Exploring mutations in a nanobody against a PH domain

A tyrosine on a strand of the PH domain of rat Rho guanine nucleotide exchange factor 9 offered a binder both an aromatic ring to lean on and a backbone to pair with. It belonged to a largely hydrophobic, strand-rich site with several charged residues, against which a nanobody was mutated step by step. All structures and outcomes described here were predicted by computer, and none was tested experimentally.

Target sequence: ELIYTGEMAWIYQPYGRNQQRVFFLFDHQMVLCKKDLIRRDILYYKGRIDMDKYEVIDIEDGRDDDFNVSMKNAFKLHNKETEEVHLFFAKKLEEKIRWLRAFREERK

Starting nanobody: QVQLQESGGGLVQAGGSLRLSCAASGNIDDFIALGWYRQAPGKERELVASIVFFVITNYADSVKGRFTISRDNAKNTVYLQMNSLKPEDTAVYYCAAGNGLLRSSLTPRASFMDYWGQGTQVTVSS

This is the structural model for those sequences.
């Protein structure tokens, strides 16, 4: 069941670089894809996140101690067992709010 | 490198049923798109059924309600259950796996598929 989809900037743990991805949130999982360089309507699979292993953490605009980066319209997924972190940046506050609502729906 | 192997094809009378299997040498969870395609003589290969995002199924209009795609991750196998078979279903059926999709329809085109089986013949007699 697809709950929500959208594009966001994404950083995976301290080693990851800022990358643009298309995300698809389903029950229990979120799938990430990248758009083809030329045919932007084509998506390529890049991985998935087991939502049962992650908590969603809202991030106030400003600083994030773990990444030492300015945050705008950001939130993160934190794996409670492994301490892995996925950091997300939405383009607009409205998009961030819709993502947070979608995650609440997935958690029901 | 993944190898796909179809089985279960054969000759069947109209109205009958067949179940095709596609065994994979690699983990089918590595692919966002799994699909069955078919090609009749003189025709282009067409998508029959697909599973995308591990859970979303799609079917060609000509097979809706008669065919069912499914997967068994423990056996690393994709299935196509074909019921109420018709002579126009006669074709070579191919299993395919890939990681590309059209965003607008969430469907895999044949050109996006990275791995293909060798095909299995299905012949439906009247």
């Amino acid at each position: 069941e697809l709950i929500y989809t959208g594009e966001m900037a994404w950083i995976y743990q301290p080693y990851g670089r800022n990358q643009q991805r298309v995300f698809f949130l389903f029950d229990h999982q979120m799938v990430l894809c990248k758009k083809d360089l030329i045919r932007r309507d084509i998506l390529y699979y890049k991985g998935r996140i087991d939502m049962d292993k992650y908590e969603v953490i809202d991030i106030e605009d400003g600083r994030d101690d773990d990444f030492n980066v300015s945050m705008k319209n950001a939130f993160k997924l934190h794996n409670k067992e492994t301490e892995e972190v996925h950091l997300f940046f939405a383009k607009k506050l409205e998009e961030k709010i819709r993502w947070l609502r979608a995650f609440r729906e997935e958690r029901k | 490198q993944v190898q796909l192997q179809e089985s279960g094809g054969g000759l069947v009378q109209a109205g009958g049923s067949l179940r095709l299997s596609c065994a994979a040498s690699g983990n089918i969870d590595d692919f966002i798109a799994l699909g069955w395609y078919r090609q009749a003589p003189g025709k282009e290969r067409e998508l029959v059924a697909s599973i995308v995002f591990f859970v979303i199924t799609n079917y060609a209009d000509s097979v809706k309600g008669r065919f069912t795609i499914s997967r068994d991750n423990a056996k690393n196998t994709v299935y196509l259950q074909m019921n109420s078979l018709k002579p126009e279903d006669t074709a070579v059926y191919y299993c395919a796996a890939g990681n590309g999709l059209l965003r607008s329809s969430l469907t895999p085109r044949a050109s996006f598929m990275d791995y293909w089986g060798q095909g299995t013949q299905v012949t439906v007699s009247s």

Numbering runs sequentially along each chain and follows no antibody scheme. In the starting design, which was the first running best, CDR2 covered a hydrophobic patch made of target F24, F26, V31 and C33. CDR3 formed backbone hydrogen bonds with target D41, L43 and the tyrosine, Y45, while CDR1 reached Y45 and R48.

The first variant carried L101M in CDR3, and predicted binding was weaker. The leucine had paired its backbone with target L43, whereas methionine lay against target Y44. The bond to L43 passed to binder L102, and the bond to Y45 passed from binder N99 to G100. Binder R103 also switched its salt bridge from target E7 to D41. The loop had apparently slipped by one residue into a poorer register.

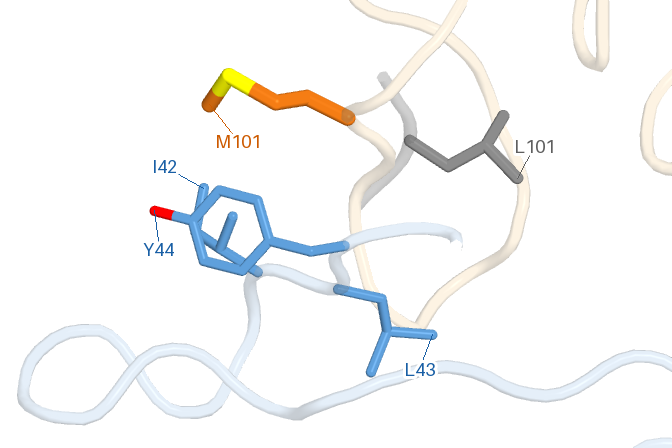
L101M near target I42, L43 and Y44, with the old binder laid onto the new pose, the old side chain gray, the new one orange and target residues blue. The close-ups each come from a single predicted structure, whose polar contacts are dashed; the description keeps to bonds found in a majority of the models.

I56V in CDR2 was predicted to be neutral. Valine rested on target F26 just as isoleucine had, so the extra methyl group seemed dispensable. Nearby, binder F53 gained a backbone hydrogen bond to target Q29 and lost contact with C33. The starting design remained the running best.

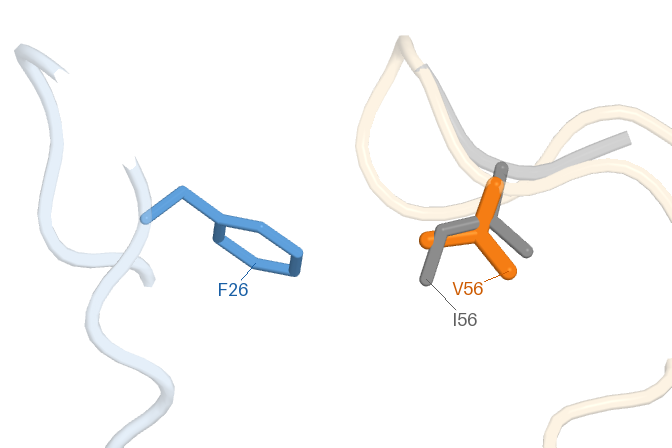
I56V beside target F26.

With L102P in CDR3, predicted affinity was about the same. Leucine had only grazed target R39, D41 and I42, and proline brushed the latter two. A side chain so lightly engaged probably had little to lose, and the mutation was not kept.

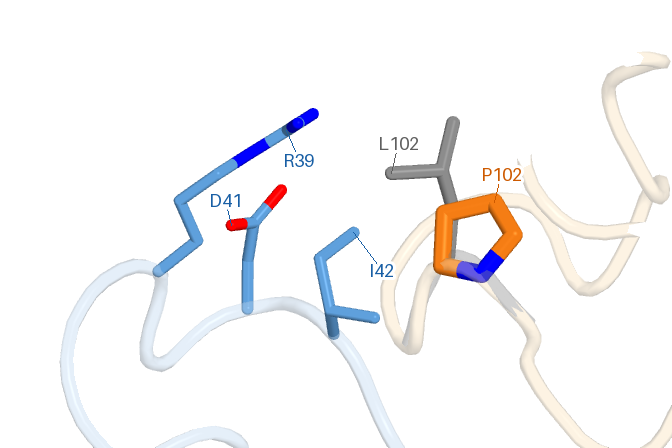
L102P with target R39, D41 and I42.

R103W, also in CDR3, left predicted binding essentially unchanged. Arginine had lain against target E7, V22 and L43, forming a salt bridge with E7 but sitting near the positive K35. Tryptophan touched V22, K35, D41 and L43 and preserved the backbone bond to D41. New packing and relief of repulsion may have balanced the lost salt bridge. Arginine stayed.

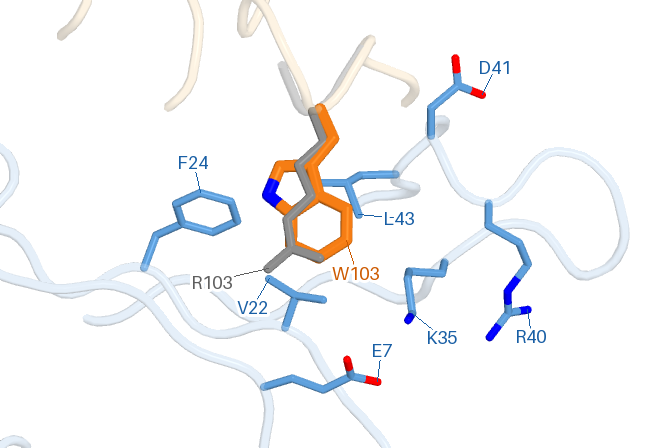
R103W among target E7, V22, K35, D41 and L43.

In CDR1, D29W made no appreciable difference to predicted affinity and was set aside. The aspartate's salt bridge to target R48 disappeared and tryptophan found no lasting partner, while binder F53 gained a backbone hydrogen bond to target Q29. The salt bridge seemed to be worth little, as is common where water competes for the charges.

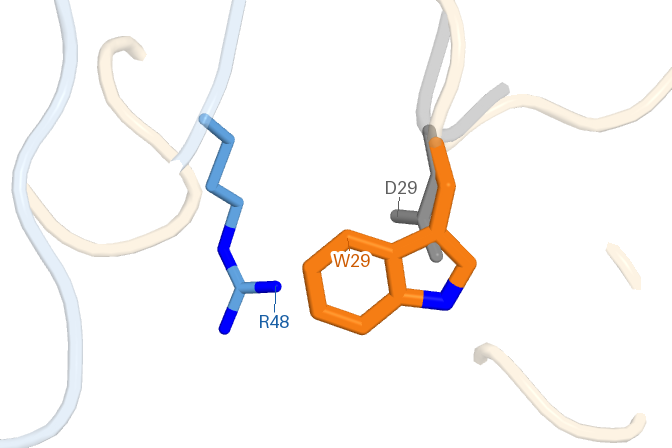
D29W near target R48.

F53N in CDR2 was predicted to weaken binding. Phenylalanine had spread across target F24, F26, V31 and C33, and asparagine exchanged all of this for a hydrogen bond to target R48. That polar bond was probably poor compensation for uncovering a hydrophobic surface.

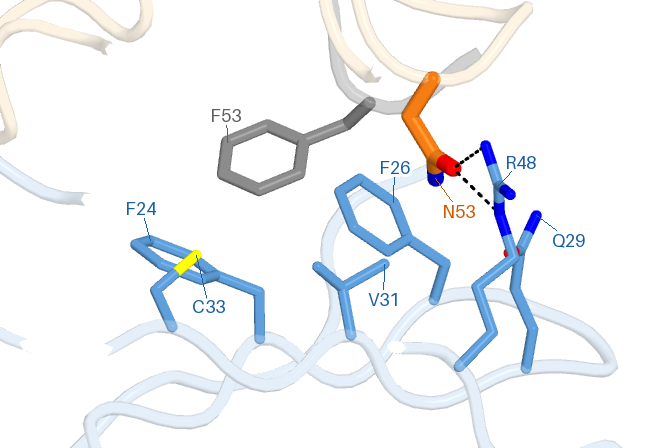
F53N with target F24, F26, Q29, V31, C33 and R48.

The next variant carried I32L in CDR1, and predicted affinity rose. Both side chains sat against target Y45, so the contacts did not explain the gain. Leucine branches farther from the backbone and may have settled more comfortably by the ring. This variant became the running best.

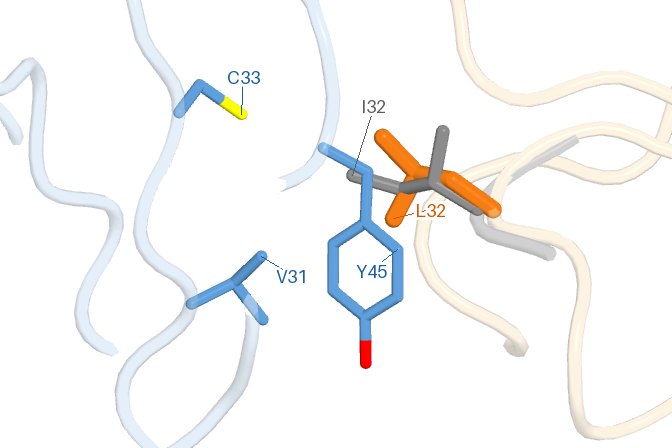
I32L near target V31, C33 and Y45.

On that background, F53W was predicted to be deleterious. Tryptophan still met target F24, F26 and V31 but no longer reached C33. Since it remained on the hydrophobic patch, a likely explanation was that its larger ring system fitted the space less well.

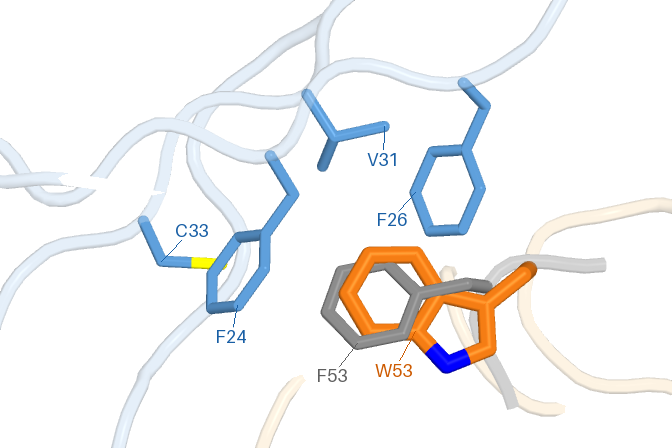
F53W against target F24, F26, V31 and C33.

L101I in CDR3 was predicted to strengthen binding. The backbone bond to target L43 was present before and after, and no new contact accounted for the result. Isoleucine branches at its beta carbon and favors extended backbones, which might suit a segment pairing with a target strand. The running best now carried I32L/L101I.

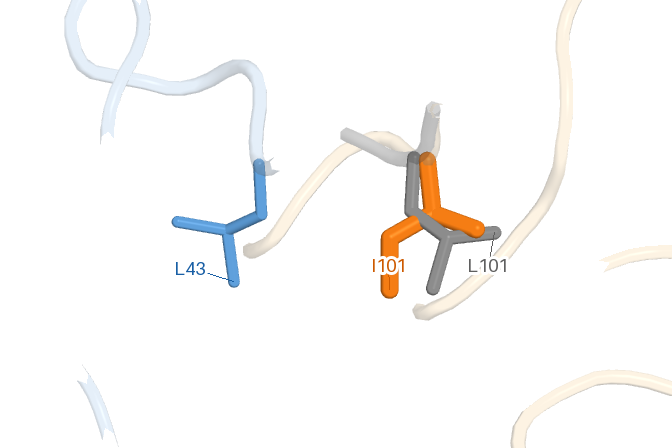
L101I beside target L43.

At the same position, I101Y made predicted binding far weaker. Where isoleucine had bonded through its backbone to target L43, the tyrosine variant could not be placed reliably on the target, so its contacts were unknown. The bulky ring may have been incompatible with the strand pairing.

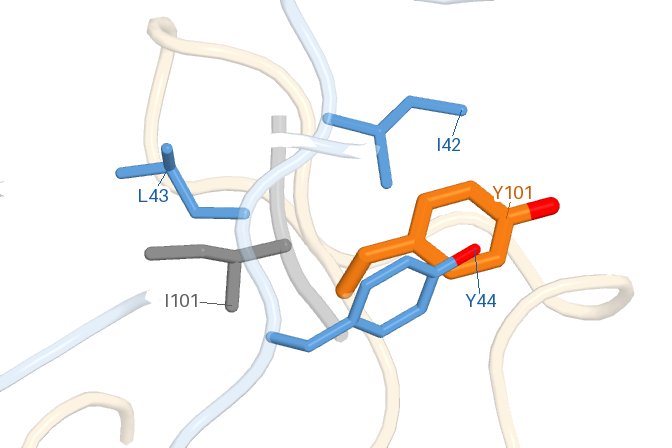
I101Y near target I42, L43 and Y44, with the variant laid onto the earlier design's pose.

Back in CDR2, F53S lowered predicted affinity. Serine retained contact with target F26 and hydrogen bonded to Q29 through both backbone and side chain, but it gave up F24, V31 and C33. Binder F54 also came away from target Y45. As with asparagine, polar bonds apparently could not replace hydrophobic coverage.

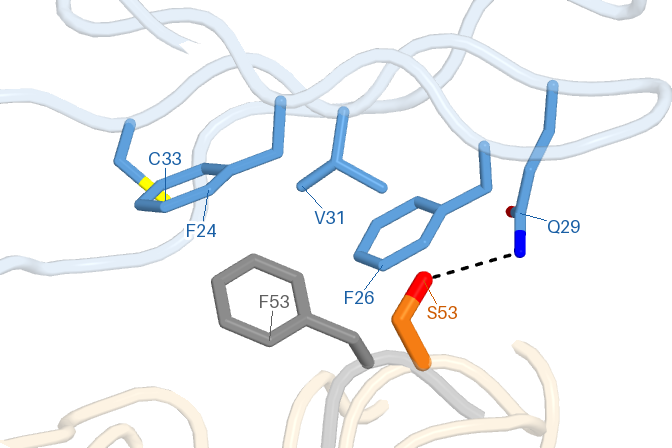
F53S with target F24, F26, Q29, V31 and C33.

With F53I, predicted affinity fell sharply. Isoleucine kept target F24, F26 and V31, and although it lost C33, binder L32 took up that contact. Binder D29 added a backbone hydrogen bond to target R48. These modest changes did not explain so large a drop. Branching close to the backbone may have been awkward here.

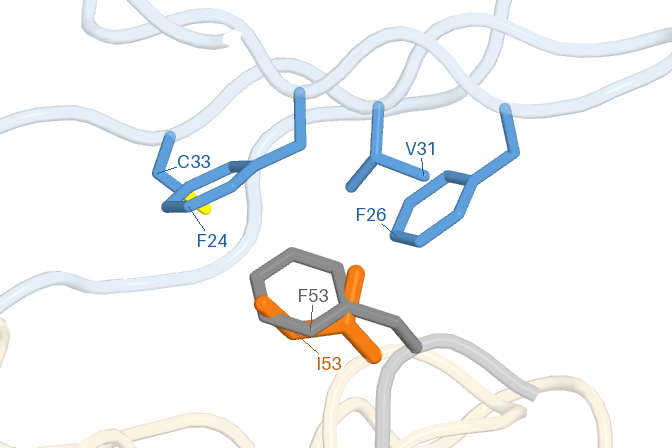
F53I against target F24, F26, V31 and C33.

D29E in CDR1 was predicted to be neutral and was not carried forward. The longer glutamate made the same salt bridge to target R48 as aspartate. Together with the tryptophan variant, this suggested a position that cared little about size or charge.

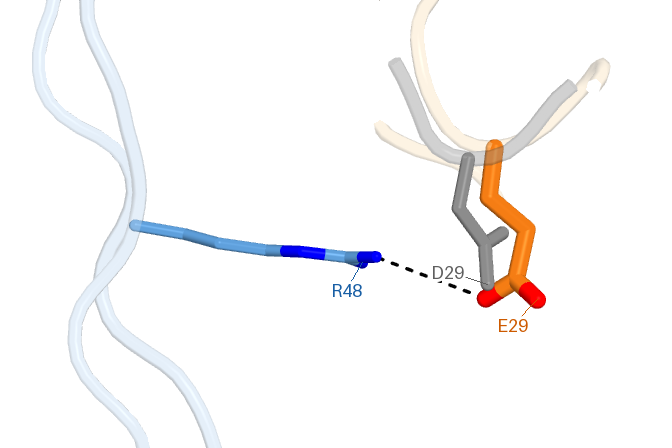
D29E beside target R48.

For F112V in CDR3, predicted binding held level. Phenylalanine had leaned on target I42, and the smaller valine touched both I42 and Y44. An aromatic ring thus seemed unnecessary here, but with no clear gain the running best kept it.

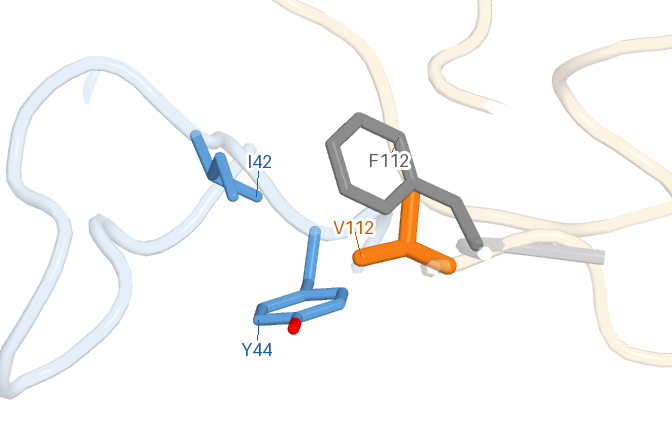
F112V with target I42 and Y44.

F54D in CDR2 gave a predicted affinity similar to that of the running best. The ring's packing against target Y45 and R48 was replaced by a salt bridge to R48. Binder D29 also gained a backbone hydrogen bond to that arginine, and binder F53 lost target C33. Arginine can partner either a ring or a carboxylate, which may have made the exchange an even one. Phenylalanine was retained.

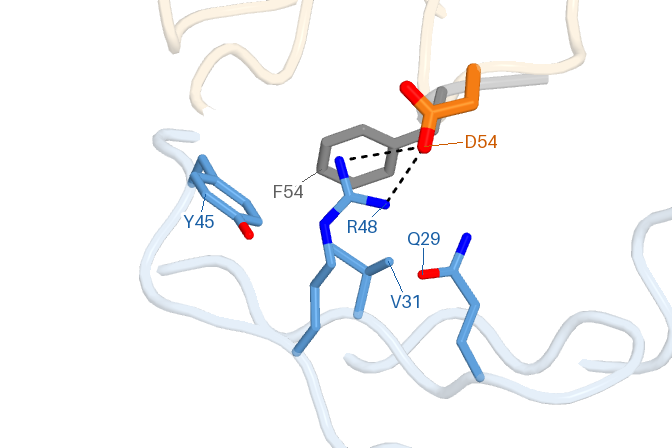
F54D near target Q29, V31, Y45 and R48.

N99Y in CDR3 was predicted to be strongly deleterious. Asparagine had nestled against target Y45 and paired with its backbone. Tyrosine lost both interactions and only skimmed target L43, Y44 and Y45, while binder R103 gained a contact with target D41. The large side chain probably held this end of the loop away from the strand.

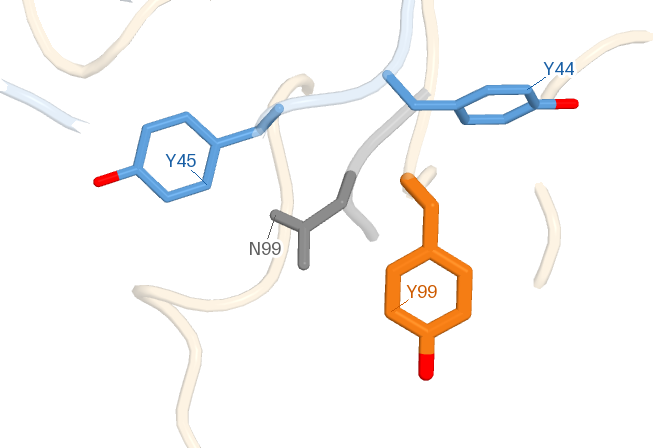
N99Y beside target Y44 and Y45.

With F53L in CDR2, predicted binding was stronger. Leucine covered target F24, F26 and V31, leaving C33 to binder L32. New backbone hydrogen bonds linked binder D29 to target R48 and binder R103 to target D41. Isoleucine had produced nearly the same contacts with the opposite outcome, so the benefit more plausibly came from shape: leucine, like phenylalanine, is unbranched at the beta carbon, and it is much smaller than tryptophan. The mutation joined the running best.

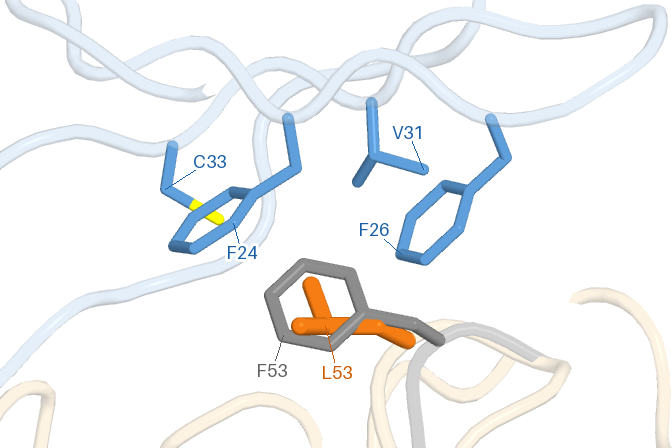
F53L against target F24, F26, V31 and C33.

I101L restored the original CDR3 residue, and predicted affinity was lower. Leucine kept the backbone bond to target L43 and even added packing against it, so lost contacts were not the cause. The result agreed with the earlier comparison of these two residues and with the idea that isoleucine supported the extended backbone.

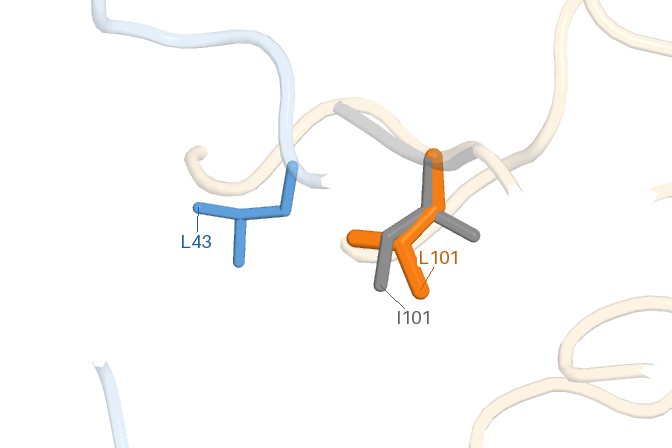
I101L beside target L43.

The best design overall carried I32L/F53L/L101I. Its predicted binding was far stronger than that of the starting nanobody, and its interface was modelled with confidence. In that model, binder S104 also hydrogen bonded to target D41, while binder R109 lay near the like charge of target R39.

Final nanobody: QVQLQESGGGLVQAGGSLRLSCAASGNIDDFLALGWYRQAPGKERELVASIVLFVITNYADSVKGRFTISRDNAKNTVYLQMNSLKPEDTAVYYCAAGNGILRSSLTPRASFMDYWGQGTQVTVSS

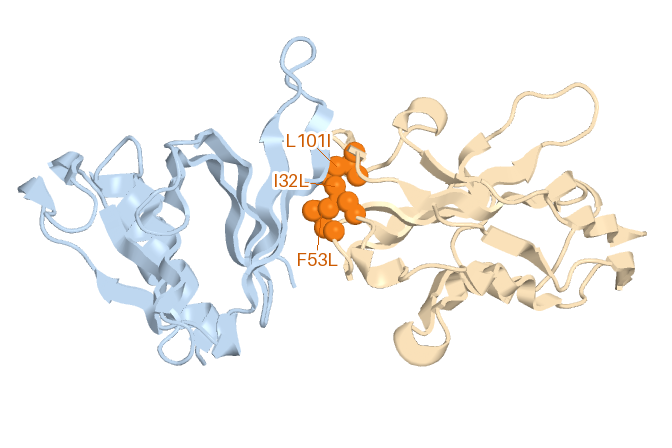
The whole final complex, with the target pale blue, the binder pale orange and the side chains of I32L/F53L/L101I as orange spheres.

Taken together, the predictions favored a binder that paired its CDR3 backbone with target Y45, L43 and D41 through positions 99, 101 and 103. Side chains mattered even where the backbone made the bond. Asparagine was much preferred to tyrosine at 99, and isoleucine led at 101, where methionine shifted the register and tyrosine was highly unfavorable.

The predictions also favored well-shaped hydrophobic cover for target F24, F26, V31, C33 and Y45, best supplied by leucines at binder positions 53 and 32. At 53, phenylalanine came next, while small polar residues, tryptophan and especially isoleucine were the choices to avoid. Binder positions 29, 54, 56, 102, 103 and 112 tolerated the side chains tried, and variants that added or removed a salt bridge there changed little. Predicted affinity for this target rose through small adjustments of hydrophobic shape that left the strand pairing intact.